Changing a nanobody against a Bacillales eL8/eL30/eS12/Gadd45 domain protein

The target was a ribosomal protein eL8/eL30/eS12/Gadd45 domain-containing protein from Bacillales.

Target sequence: MMKSKWTSLLGLATRAGKVISGEELVVREVRSQKAKLVILSNDASANTSKKILDKCSHYHVPVHKVPDRYTLGHAIGKDARVTIAVMDAGFAKSLITLLDES

Starting nanobody, numbered sequentially along the chain: EVQLVESGGGLVQPGGSLRLSCAASGFDFSLASMSWVRQAPGKGLEWIGRIRLKGSAEYNPSLKSLVTISRDNSKNTLYLQMNSLRAEDTATYYCAKVWYYDSRNPESLSILGYWGQGTTVTVSS

All structures and binding outcomes described here were computed, and none was measured.

The first trial, K54R in the binder's CDR2, was predicted to be tolerated, with no real gain. Lysine had rested against target E101 and formed a salt bridge with it, while arginine kept only the bridge. Either positive side chain apparently served, and the starting nanobody remained the working design.

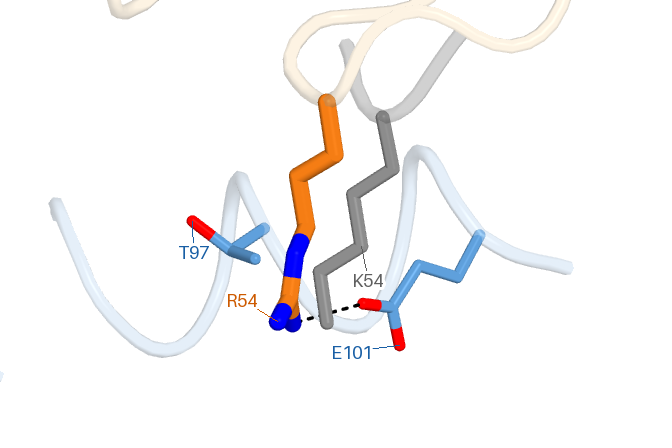
K54R is shown near target T97 and E101, with the old side chain gray, the new one orange and target residues blue. In every panel, a dashed line is a polar contact in that particular model; the text counts only contacts that most of the models share.

The second trial, L53H+Y101F, gave a far poorer predicted binder. Binder L53 had lain against target D100 and hydrogen-bonded to it through its own backbone, while Y101 in CDR3 had paired backbones with target V63 and K65. The variant could not be placed reliably on the target, and neither change could be blamed alone.

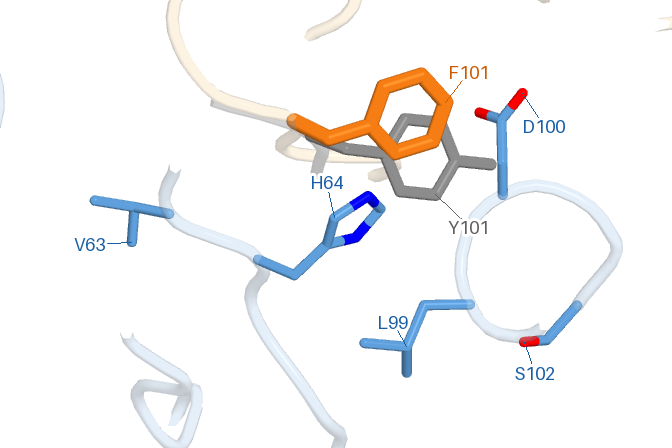
Y101F is shown with target V63, H64 and D100.

L53K in the binder, the third change tried in CDR2 after K54R and L53H, is best distinguished from its neighbor R52K, which was the subject of the third trial and came out about level by the score. Lysine at 52 leaned on target D100 as arginine had, suggesting that this contact did not need arginine's guanidinium group. R52 was retained.

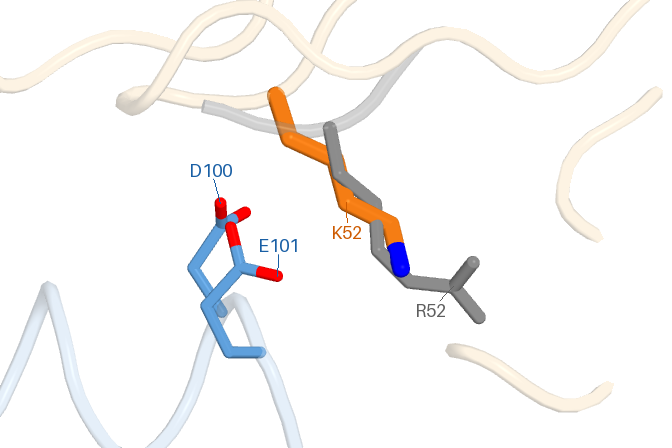
R52K is shown beside target D100 and E101.

In the fourth trial, W99Q+R104G in CDR3 was predicted to be tolerated. Tryptophan had touched target L53 and S57, whereas glutamine reached only S57. Glycine gave up the arginine's packing and hydrogen bond with target N42, but also removed a positive charge near target K65. Losses and relief may have offset each other, and the pair was not adopted.

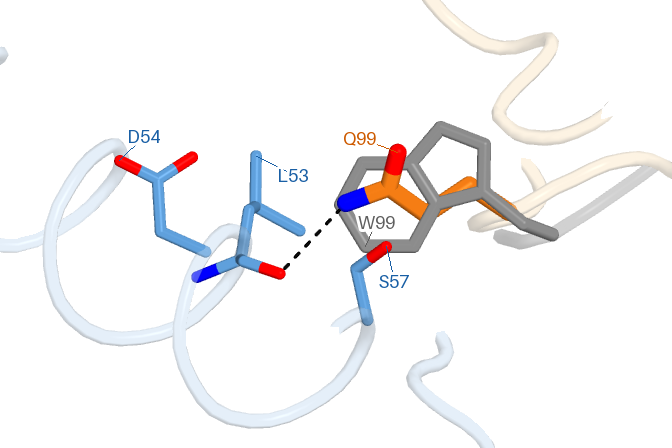
W99Q is shown with target L53, D54 and S57.

The fifth trial's variant, binder L53K, was expected to be a much weaker binder. Leucine had contacted target D100, but no dependable binding arrangement emerged with lysine. A nearby acid was evidently not enough to make a positive charge useful here.

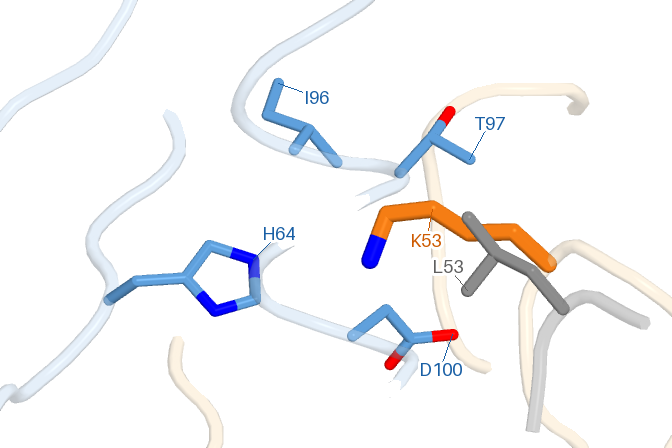
Binder L53K is shown with target H64, I96, T97 and D100.

L31D+Y101M, the sixth trial, was inferior by the score. It put a charge in place of a CDR1 leucine that lay against target K93, and removed the aromatic ring at binder position 101. The modelled complex was too uncertain to reveal new contacts or explain the decline.

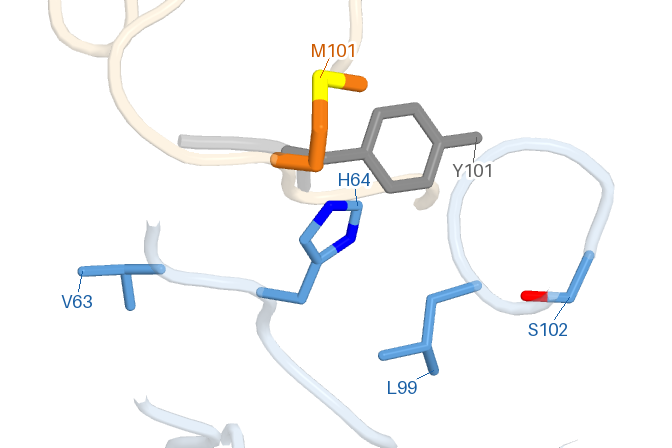
Y101M is shown with target V63, H64, L99 and S102.

The seventh trial, Y100L, produced a far better predicted binder and became the working design. Leucine touched the same target residues as tyrosine: L53, V63 and K65. The gain appeared next door, where binder W99 now met target C56 and V63 and formed a backbone hydrogen bond with V63. The smaller side chain probably let CDR3 settle against the target strand, whose backbone groups need close, aligned partners. This seemed to outweigh losing binder R50's salt bridge to target D100 and binder K54's packing against target E101.

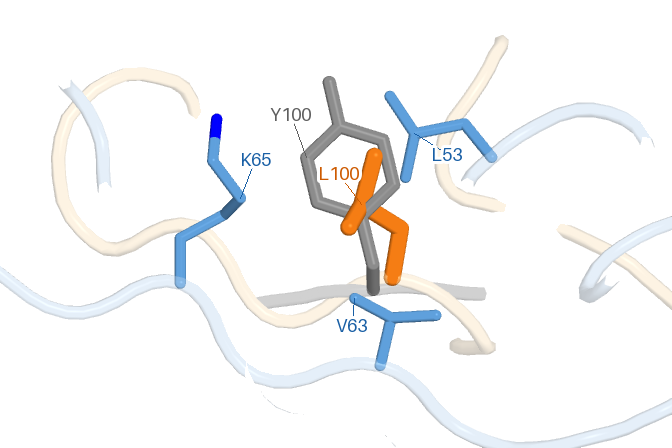
Y100L is shown among target L53, V63 and K65.

W99Q alone, in the eighth trial, was predicted to be tolerated but was not carried forward. Glutamine lost the ring's packing against target L53, C56 and V63, yet kept the S57 contact and the backbone bond to V63. It also hydrogen-bonded to the backbone of target C56 and V61, so polar bonds plausibly compensated for the lost surface.

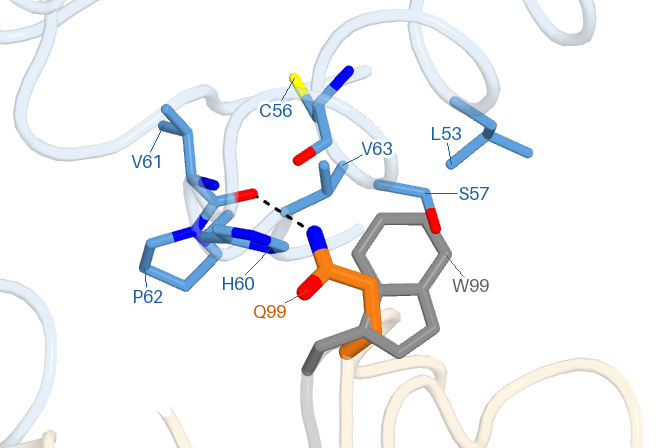
W99Q is shown with target L53, C56, S57, V61 and V63.

The ninth trial, N105Q+E107Y, was predicted to be advantageous, and both changes entered the working design. Neither position held a lasting target contact before or after. Elsewhere, binder L31 reached target I96, and binder R52 gained a hydrogen bond to the backbone of target D100. An indirect effect on loop shape was possible, but the two contributions could not be separated.

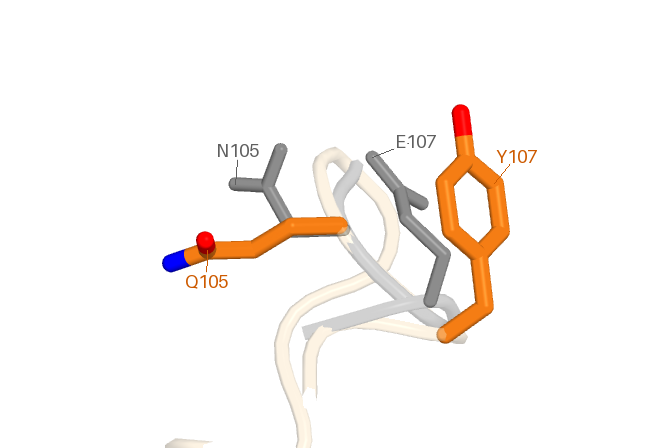
N105Q+E107Y is shown, with no target residue near enough to draw.

With W99M, the tenth trial, the design was expected to be a much weaker binder. Methionine preserved the backbone bond to target V63 but none of tryptophan's packing, and the contacts just gained by binder L31 and R52 disappeared. A flexible nonpolar chain seemed a poor substitute for the broad ring.

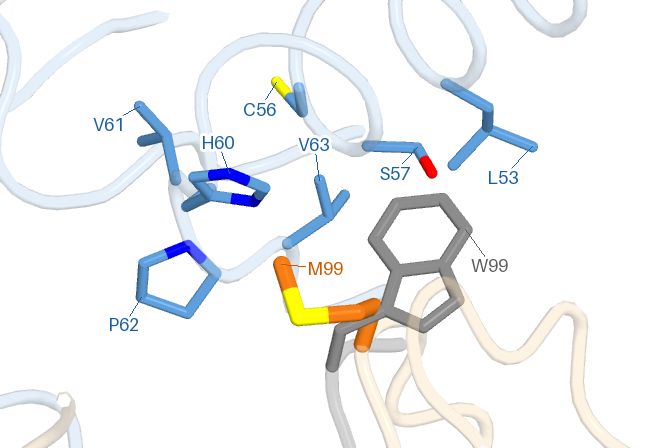
W99M is shown with target L53, C56, S57 and V63.

The eleventh trial, W99L, was far inferior by the score. Leucine kept the backbone bond and touched target C56, S57, H60 and V61, but no longer packed against target L53 or V63. Binder L31 also lost target I96. Hydrophobicity alone appeared insufficient, since leucine offered neither tryptophan's reach nor glutamine's side-chain hydrogen bonds.

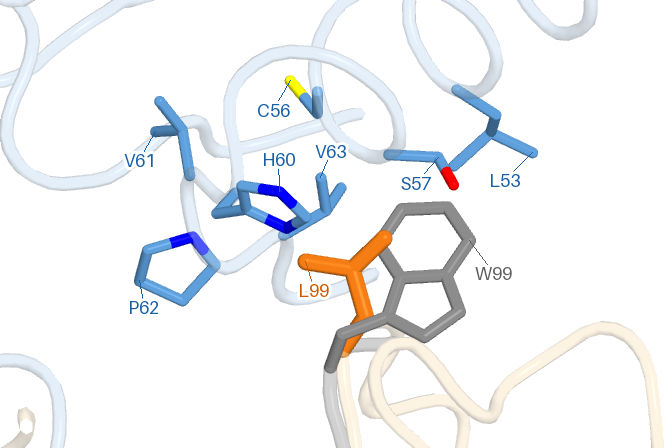
W99L is shown with target C56, S57, H60 and V61.

In the twelfth trial, L100F was predicted to be severely damaging. Phenylalanine still met target L53 and K65 but lost V63. Binder L31's contact with target I96 and binder K54's salt bridge to target E101 went too, suggesting that the rigid ring shifted how the nanobody sat.

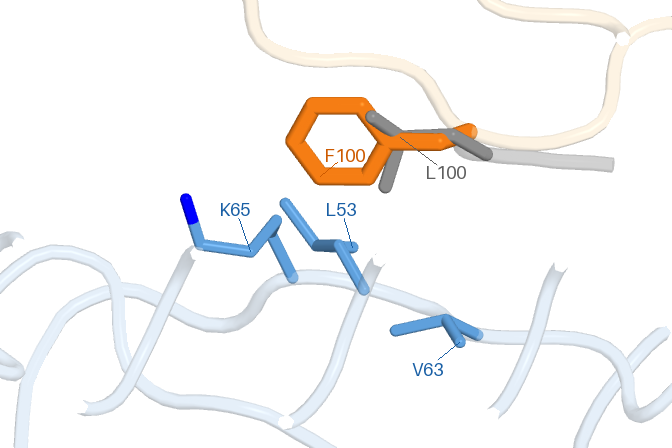
L100F is shown among target L53, V63 and K65.

L31F+R104E made a poorer predicted binder in the thirteenth trial. Phenylalanine kept target K93 but lost I96. Glutamate removed the like-charge pairing with target K65, but only grazed target N42, where arginine had made a hydrogen bond. Either loss could have been responsible.

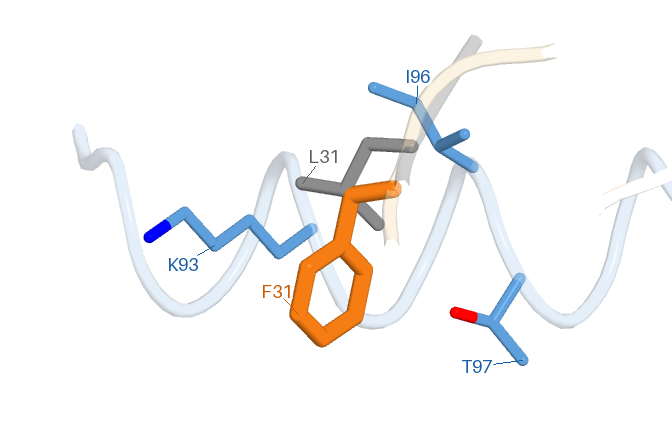
L31F is shown with target K93, I96 and T97.

The fourteenth trial, R52H+Y101V, was far inferior by the score. Histidine still lay against target D100 and hydrogen-bonded to it, although arginine's bond had been to its backbone. Valine kept tyrosine's backbone bonds to target V63 and K65 and its contact with target H64. Such similar contacts did not explain so large a drop.

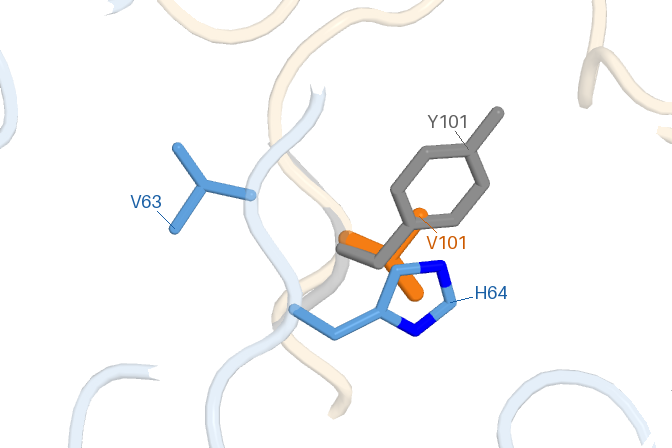
Y101V is shown beside target V63 and H64.

W99G, the fifteenth trial, was predicted to be highly damaging. Tryptophan's packing and backbone bond gave way to a faint contact with target V63. Binder D102 lost its salt bridge to target K65, although binder R50 regained one to target D100. Glycine probably both emptied the site and loosened the loop.

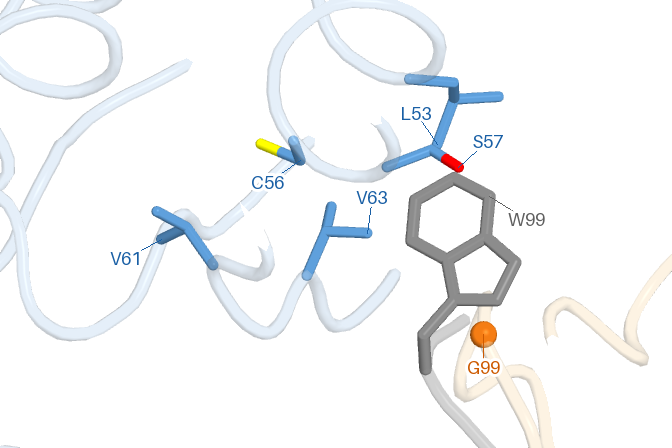
W99G is shown with target L53, C56, S57, V61 and V63.

The sixteenth trial, P106Y, was expected to give a stronger binder and joined the working design. Neither residue made steady contact with the target. Binder Y101 gained packing against target V63, while binder R52 lost its bond to the backbone of target D100. Replacing a conformationally restricted proline may have let CDR3 adjust, though the contacts did not establish this.

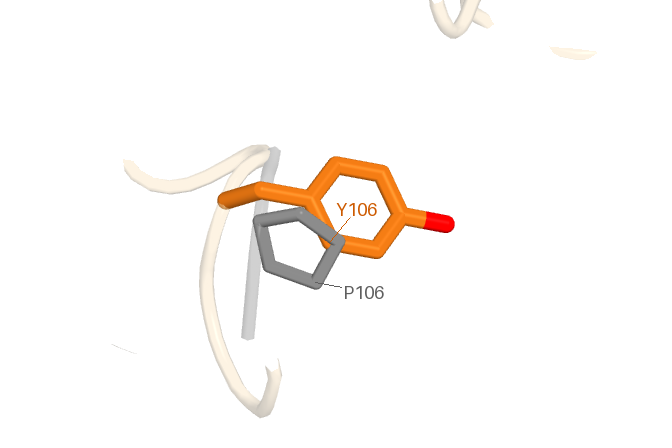
P106Y is shown, with no target residue near enough to draw.

Y101M alone, in the seventeenth trial, yielded a poorer predicted binder. Methionine retained the backbone bonds and the contact with target H64, but lost tyrosine's packing against target V63. The side chain therefore seemed to matter even where the hydrogen bonds came from the backbone.

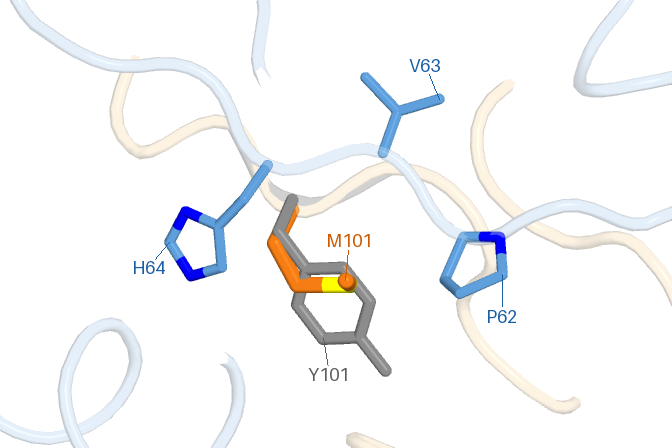
Y101M is shown with target P62, V63 and H64.

The eighteenth trial, L100Y, was predicted to be severely damaging. The restored tyrosine touched target L53, V63 and K65 just as leucine had, but binder W99 lost its packing against target C56 and V63 and its backbone bond to V63. This mirrored the seventh trial and supported the idea that a ring at binder position 100 hindered its neighbor.

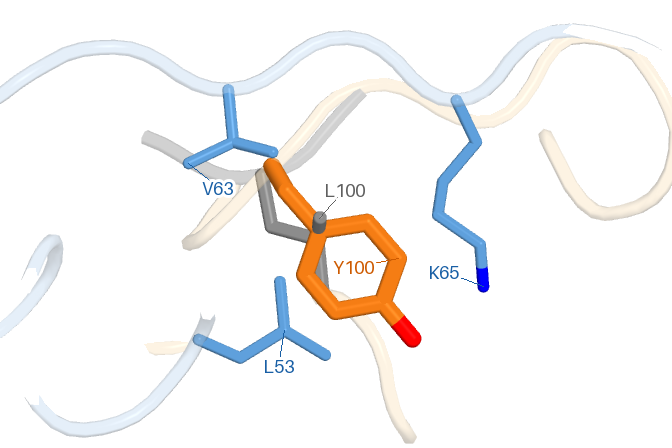
L100Y is shown among target L53, V63 and K65.

The best design overall carried Y100L+N105Q+P106Y+E107Y. It was a far better predicted binder than the starting nanobody, and its interface was modelled with confidence.

Final sequence: EVQLVESGGGLVQPGGSLRLSCAASGFDFSLASMSWVRQAPGKGLEWIGRIRLKGSAEYNPSLKSLVTISRDNSKNTLYLQMNSLRAEDTATYYCAKVWLYDSRQYYSLSILGYWGQGTTVTVSS

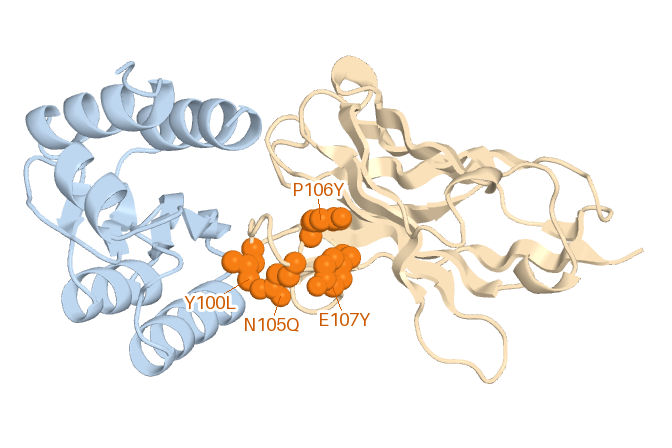
The whole final complex is shown with the target pale blue, the binder pale orange and the side chains that differ from the start as orange spheres.

Against this target, the predictions favored a CDR3 whose positions 99 and 101 paired backbones with the strand bearing target V63 and K65. Binder position 100 did best with leucine and much worse with tyrosine or phenylalanine. Position 99 suited a broad tryptophan, with hydrogen-bonding glutamine tolerated where tested, while methionine, leucine and glycine were choices to avoid. At 101, tyrosine was preferred to methionine. The changes at binder positions 105 to 107 were favored despite making no steady target contact.

Around that core, the favored design kept nonpolar leucines at binder positions 31 and 53, against target K93 and D100, and lysine at 53 was strongly disfavored. It placed a positive side chain at 54 opposite target E101 and an acidic D102 opposite target K65. Binder R104 and Y114 added hydrogen bonds to target N42 and H60, although the individual worth of binder D102, R104 and Y114 was never isolated.